Q: The target, from human IgGFc-binding protein (FCGBP), is: AECQAWGDPHYVTLDGHRFNFQGTCEYLLSAPCHGPPLGAENFTVTVANEHRGSQAVSYTRSVTLQIYNHSLTLSARWPRKLQVDGVFVTLPFQLDSLLHAHLSGADVVVTTTSGLSLAFDGDSFVRLRVPAAYAGSLCGLCGNYNQDPADDLKAVGGKPAGWQVGGAQGCGECVSKPCPSPCT

The starting nanobody is: EVQLLESGGGEVQPGGSLRLSCAASGFTFDWYAIHWYRQAPGKQREWVSTITSGGDTYYAESVKGRFTISRDNAKNTLYLQMSSLRAEDTAVYYCARDFYEESGYDYWGQGTLVTVKP

Backbone model:
């Protein structure tokens, strides 16, 4: 199944639940929150979101995959490039037999031998494909991967901001100063 | 390549109306919030209005009730219907997709001048 975030931003979970969310912090997109299934590789995917001129909406600035004790980051600040552990690498990139990264049009695409696939278009469009082996084990904005879209935000009480893993507590930049919008 | 082209500006009497258009190309228009900004002579650009991809609208207090933002995703076009125009609305009006405070990628049109004559 595939989870997507695009535009200002719209989300569709691994289970097909659709929602919009305008936070500007770092959020968990997907991870095996109680450990991966037997024989599956542990991973974490996070997004960092930003405003781009208006306080009314946000966009995905960057996405980071942590897997195999490495951190791979794709960003709108440097389209068509990849950082591995904070260092730019040449594309196409190969990490042993574990993962491969390449350009496909505007996208940087990372694929792993475990079957994960992450793509970012350098602007706002994130696609995360997760193998069926992870079904029922996941949490984050992409949902729990149980084929039931109705419960994908239940762990955070229907509030996507509950998946914040970085940045100021609460609603993005508003927490550190007075916010004139309802995100306070 | 992202392109934004404003049109529809001109001279109008106080209390009059104008409709601005912004033709967009080079990106998936219906994914993005699009904004109107304006810049009066000798002033910094100020935000006027935003419409999200889902159609939610937001306005600066100075234009609320007088300006209406809309979009036609089939035509990749943004509109600003301005009514009850005042002298302080005189400015070059810009449509924008993104605006970064840092030096970076800004997606702005060339602007269209609106003059409200006394």
């Amino acid at each position: 199944a595939e989870c997507q975030a695009w535009g200002d931003p719209h989300y569709v979970t691994l289970d097909g639940h659709r929602f919009n969310f305008q936070g500007t912090c770092e959020y968990l997109l997907s991870a095996p929150c109680h450990g991966p299934p037997l024989g599956a590789e542990n991973f974490t995917v996070t997004v960092a979101n930003e405003h781009r001129g208006s306080q009314a909406v946000s966009y995905t600035r960057s996405v980071t995959l942590q897997i195999y004790n490495h951190s791979l980051t794709l960003s709108a600040r440097w389209p068509r490039k990849l950082q591995v552990d904070g260092v730019f690498v040449t594309l196409p990139f190969q990490l042993d037999s574990l993962l491969h990264a390449h350009l496909s049009g505007a996208d940087v695409v990372v694929t792993t031998t475990s079957g994960l696939s992450l793509a970012f278009d350098g602007d706002s469009f994130v696609r995360l494909r997760v193998p069926a082996a992870y079904a029922g084990s996941l949490c984050g904005l992409c949902g729990n991967y149980n084929q039931d879209p109705a419960d994908d935000l239940k762990a955070v009480g229907g509030k996507p901001a509950g998946w914040q893993v970085g940045g100021a507590q609460g609603c993005g930049e508003c927490v550190s100063k007075p916010c004139p919008s309802p995100c306070t | 390549e992202v392109q934004l082209l404003e049109s529809g500006g001109g001279e109008v009497q106080p209390g009059g109306s104008l409709r601005l258009s912004c033709a967009a190309s080079g990106f998936t228009f219906d994914w993005y919030a699009i904004h109107w900004y304006r810049q009066a002579p000798g002033k910094q650009r100020e935000w006027v209005s935003t419409i999200t991809s889902g159609g939610d609208t937001y306005y600066a207090e100075s234009v609320k009730g007088r300006f209406t933002i809309s979009r036609d995703n089939a035509k990749n076009t943004l509109y600003l219907q301005m009514s009850s125009l005042r002298a302080e609305d005189t400015a070059v009006y810009y449509c924008a997709r993104d605006f970064y405070e840092e030096s970076g990628y800004d997606y702005w049109g060339q602007g269209t001048l609106v003059t409200v004559k006394p």

Where do they meet?

A: Numbering each chain sequentially, the binder's CDR1 loop lies against target Trp6, Asp8, Tyr59 and Asp123 to Phe125. CDR2 meets target Asp8, His10 and the loop around Ala56, while CDR3 reaches target Glu50, Arg52, Arg77 and Asp123. All structures here are computed, and all effects on binding are predicted from them rather than measured. Residues are the binder's unless marked as the target's.

Q: Round one makes Y32W, A33H and R97N. Tyr32 hydrogen-bonds to target Asp123 and Ser124, Ala33's backbone bonds to target Asp8 and Tyr59, and Arg97 forms a salt bridge with target Asp123. How is the favourability of binding affected?

A: It is predicted to fall sharply, so the start stays. The variant cannot be placed reliably. Lost bonds to target Asp123 may contribute, but no single edit can be blamed.

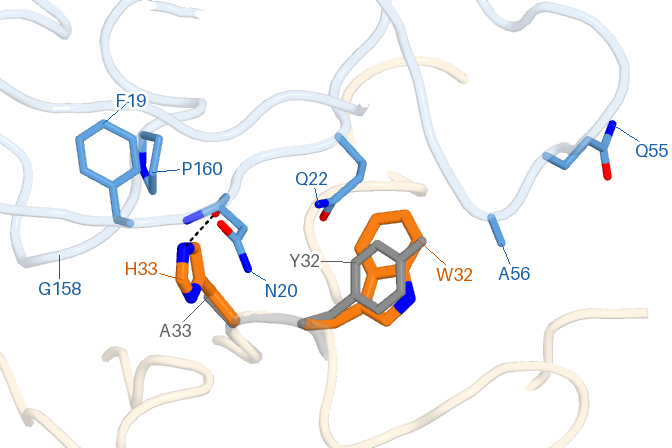
Y32W and A33H near target Phe19, Asn20 and Gln55, with the old binder overlaid on the new pose, old side chains gray, new ones orange and target residues blue. Throughout, dashed lines are the polar contacts of just the one model drawn; the description keeps to bonds found in a majority of the models.

Q: Round two pairs Y32G with F99T. Tyr32 also rests against target Tyr59, and Phe99 bonds backbone to backbone with target Arg52 and Gly53. Is this a weaker or stronger partner?

A: Far weaker, the prediction says, and it is dropped. No dependable pose emerges, perhaps because glycine gives up both tyrosine's ring and its hydroxyl.

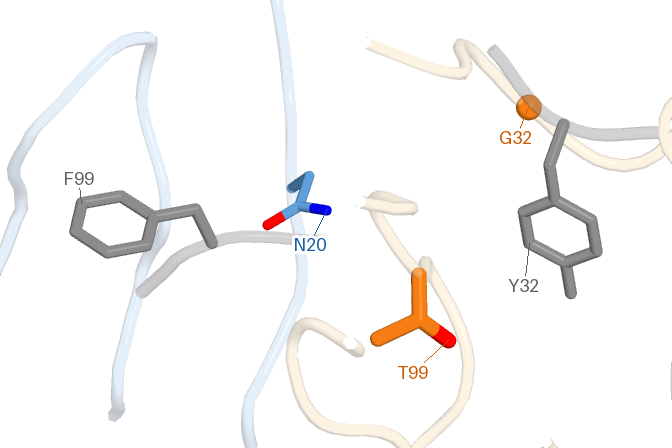
Y32G and F99T with target Asn20, the old binder overlaid on the new pose.

Q: Round three makes H35R and F99W, replacing His35, which lies against target Ser54, and the backbone-bonded Phe99. True or false: this strengthens binding.

A: False; predicted binding gets much weaker, and neither edit stays. Two bulkier side chains may crowd the target loop, though the pose is too uncertain to tell.

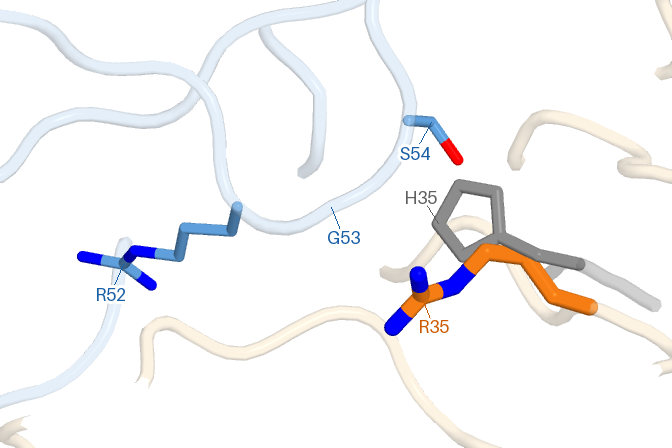
H35R beside target Arg52, Gly53 and Ser54.

Q: Round four tries H35Q, again beside target Ser54, with S103E, where serine has no steady contact. What happens to favourability?

A: It is essentially unaffected in the prediction, so the start remains. Gln35 adds a hydrogen bond to the backbone of target Ser54 without evident benefit, and Glu103 finds no lasting partner.

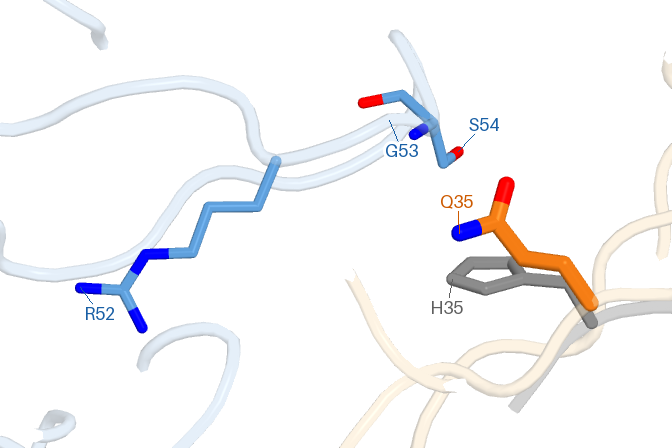
H35Q beside target Arg52, Gly53 and Ser54.

Q: Round five combines H35N, G54E and S103E. Of the old residues, only His35 steadily touches the target. Weaker or stronger?

A: Stronger, as modelled, making this the best design so far. Glu54 hydrogen-bonds to target His10 and Asn20, Glu103 forms a salt bridge with target Arg77, and Asn35 only grazes target Ser54. The added polar contacts plausibly help, though S103E brings no gain alongside H35Q.

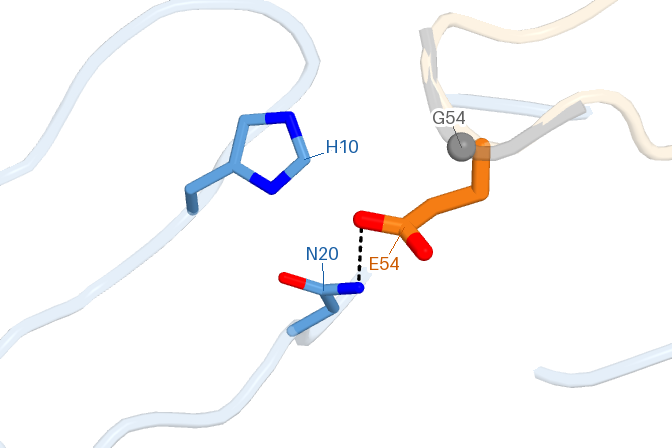
G54E with target His10 and Asn20.

Q: On that design, round six makes F99L and Y100R. Phe99 bonds to the backbone of target Arg52, and Tyr100 leans on target Arg77. True or false: binding strengthens.

A: False; computed binding is essentially unchanged, and the edits are dropped. Leu99 keeps the backbone bonding, which needs no ring. Arg100 pairs with target Glu50 but sits near the positive target Arg52, so attraction and repulsion may cancel.

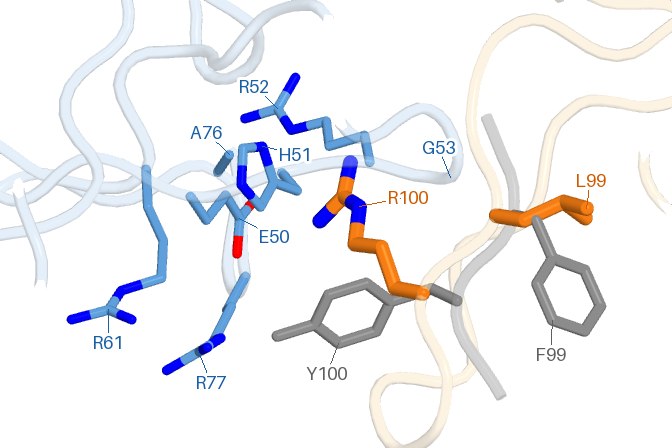
Y100R and F99L with target Glu50, Arg52, Gly53 and Arg77.

Q: Round seven makes Y32T, S53Q and R97H. Tyr32 and Arg97 both hold target Asp123, while Ser53 hydrogen-bonds to target Asp8 and His10. How does favourability respond?

A: It drops steeply in the prediction, so nothing carries forward. There is no trustworthy pose, possibly because two polar anchoring sites are disturbed at once.

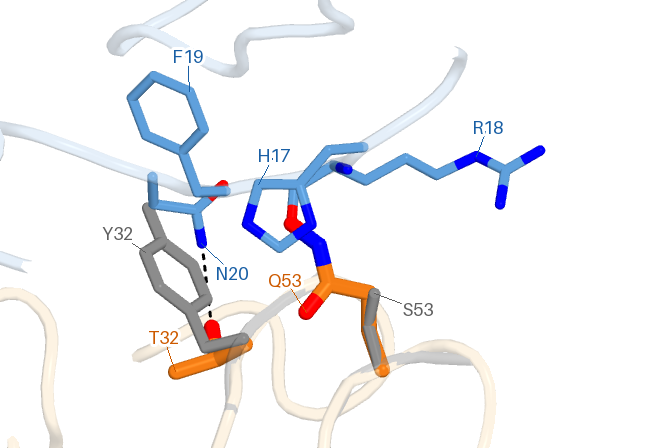
Y32T and S53Q near target His17 to Asn20, the old binder overlaid on the new pose.

Q: Round eight makes E102Y, E103Y and G104D. Glu103 pairs with target Arg77, while Glu102 and Gly104 have no steady contacts. A weaker or stronger partner?

A: Probably weaker, by the prediction, and it is set aside. Tyr102 lies against target Arg77 and hydrogen-bonds to it, but Tyr103 and Asp104 hold nothing, and Tyr32 loses its packing against target Asp123. The lost salt bridge may outweigh the gains.

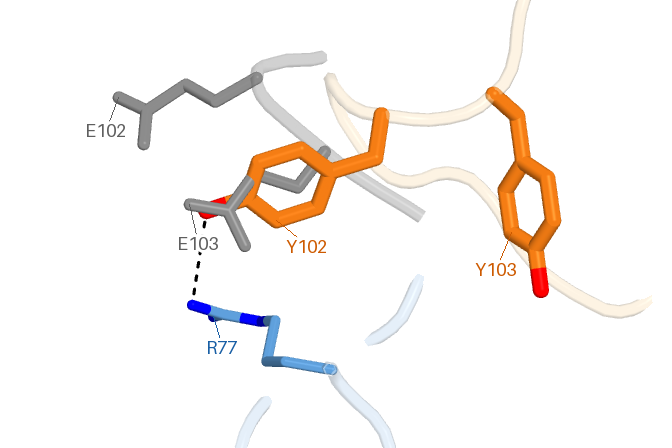
E102Y and E103Y with target Arg77, the old binder overlaid on the new pose.

Q: Round nine makes T28R, Y100R and E102Y. Only Tyr100 has a steady contact, with target Arg77. True or false: these strengthen binding.

A: True, predicted binding improves slightly, giving a new best design so far. Tyr102 hydrogen-bonds to target Glu50 and nestles against target Arg61, Ala76 and Arg77. Arg100 pairs with target Asp123, though close to target Arg52, and Arg28 stays free. Filling that patch may help, but both CDR3 edits also appear in variants that bring no gain, so context seems to matter.

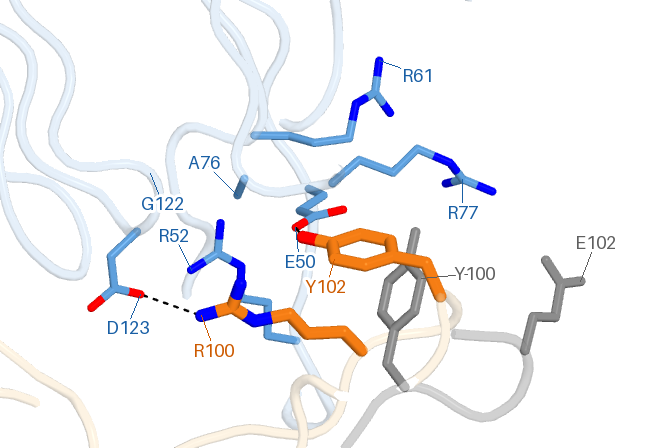
Y100R and E102Y among target Glu50, Arg52, Arg61, Arg77 and Asp123.

Q: Round ten makes A33H and Y58V. Ala33 fits against target Asp8 and Val57, and Tyr58 against target Ala56 and Pro178. How is favourability affected?

A: It goes far down, as computed, and both are discarded. His33 gains contacts with target Arg52, Ser54 and Tyr59, but Thr50 loses target Ser54, and Val58 no longer reaches target Ala56. Histidine may crowd a space suited to alanine, although the lost tyrosine could also be responsible.

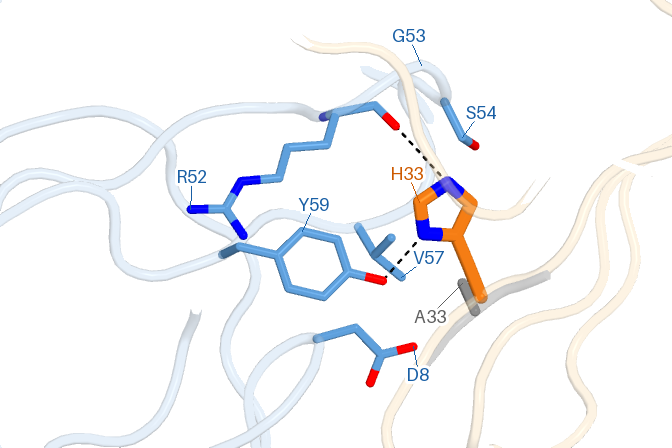
A33H among target Asp8, Arg52, Ser54, Val57 and Tyr59.

Q: Round eleven pairs D56K with F99L. Asp56 has no steady partner, and Phe99 bonds to the backbone of target Arg52 and Gly53. Weaker or stronger?

A: Apparently neither, in the prediction, so the best design so far stands. Lys56 just brushes target Ser176, and Leu99 preserves both backbone bonds.

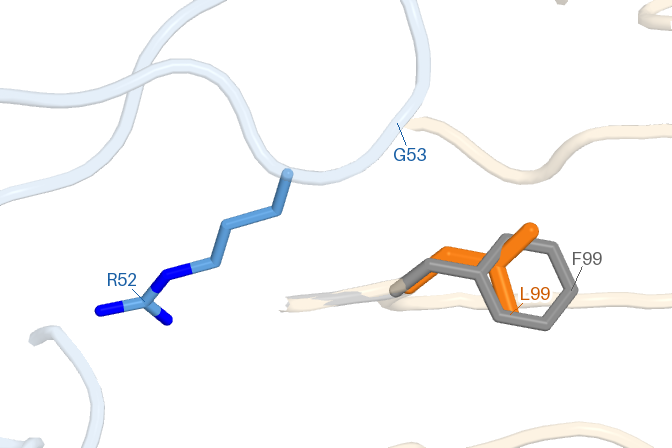
F99L beside target Arg52 and Gly53.

Q: Round twelve makes R28K, D56R and D106K, all at positions without steady target contact. True or false: binding strengthens.

A: True, modelled binding improves, and all three carry forward. The new residues make no steady contacts either. Tyr32 picks up target Gly7 and Tyr105 loses target Pro79, which hardly explains the gain. The binder's more positive charge might play a part.

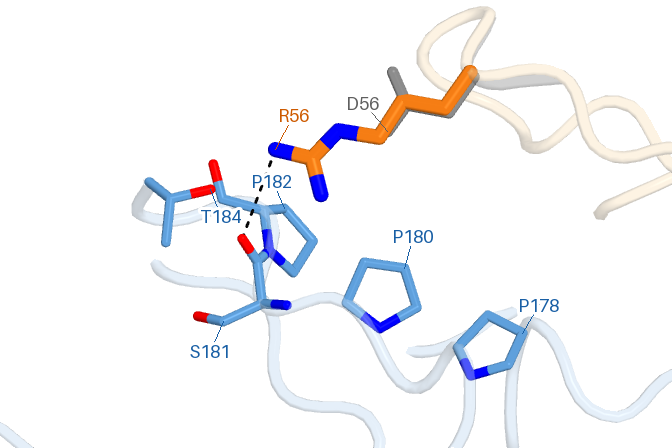
D56R with target Pro178, Pro180 and Ser181.

Q: Round thirteen makes K28R, R56K and F99L. Only Phe99 engages the target, at the backbone of its Arg52. What happens to favourability?

A: It is predicted to stay about level, and the edits are not kept. The swaps at 28 and 56 conserve charge, while Leu99 retains the backbone bond and touches target Gly53.

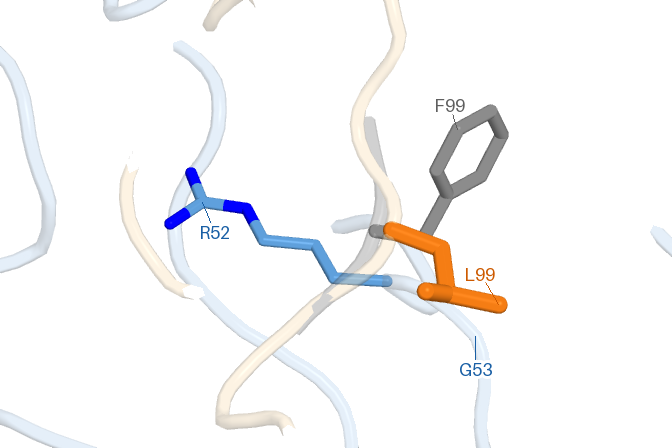
F99L with target Arg52 and Gly53.

Q: Round fourteen makes N35L alone, where Asn35 only skims target Ser54. A weaker or stronger partner?

A: Weaker, the prediction indicates, so Asn35 stays. Leu35 presses against target Gly53 and Ser54. Although new salt bridges appear elsewhere, Phe99 loses its backbone bond to target Arg52, and Ala33 loses target Val57. A hydrophobic side chain here may shift how the target loop sits.

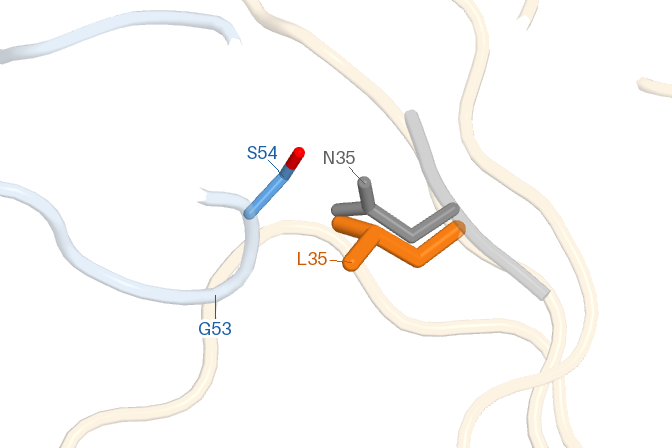
N35L beside target Gly53 and Ser54.

Q: Which design is best overall?

A: The one from round twelve: EVQLLESGGGEVQPGGSLRLSCAASGFKFDWYAINWYRQAPGKQREWVSTITSEGRTYYAESVKGRFTISRDNAKNTLYLQMSSLRAEDTAVYYCARDFREYEGYKYWGQGTLVTVKP

It carries T28K, H35N, G54E, D56R, Y100R, E102Y, S103E and D106K. It is predicted to bind far better than the start, with moderate confidence in the interface.

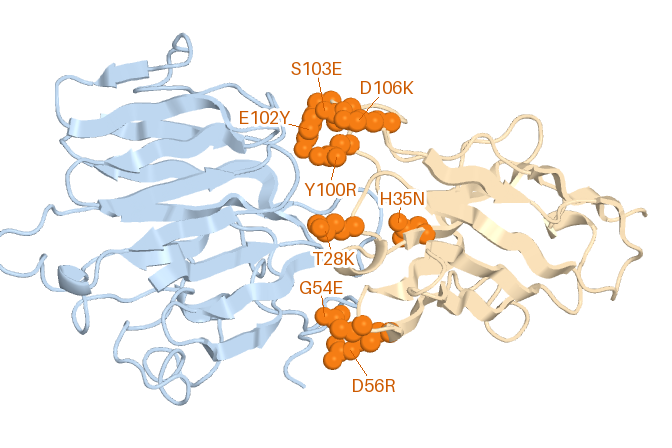
The final complex, with the target pale blue, the binder pale orange and side chains that differ from the start as orange spheres.

Q: What does this target want from a binder?

A: The predictions favor keeping the original core: aromatic Trp31 against target Trp6 and Phe125, Tyr32 and positive Arg97 at target Asp123, small Ala33 and Ser53 at target Asp8, and Tyr58 across target Ala56 and Pro178. Position 99 works through its backbone and accepts phenylalanine or leucine.

Around that core, they favor Glu54 reaching target His10 and Asn20, Arg100 pairing with target Asp123, and Tyr102 beside target Glu50 and Arg77. Basic residues at 28, 56 and 106 accompany gains without steady contacts. All these arrive in combinations, so individual credit is uncertain, and Glu103's salt bridge is absent from the final interface.

The predictions argue against leucine at 35, where a neutral polar residue seems to fit, and against combinations that replace Tyr32 or Arg97 or enlarge Ala33. Extra contacts at one position appear to count for little when established ones are lost nearby.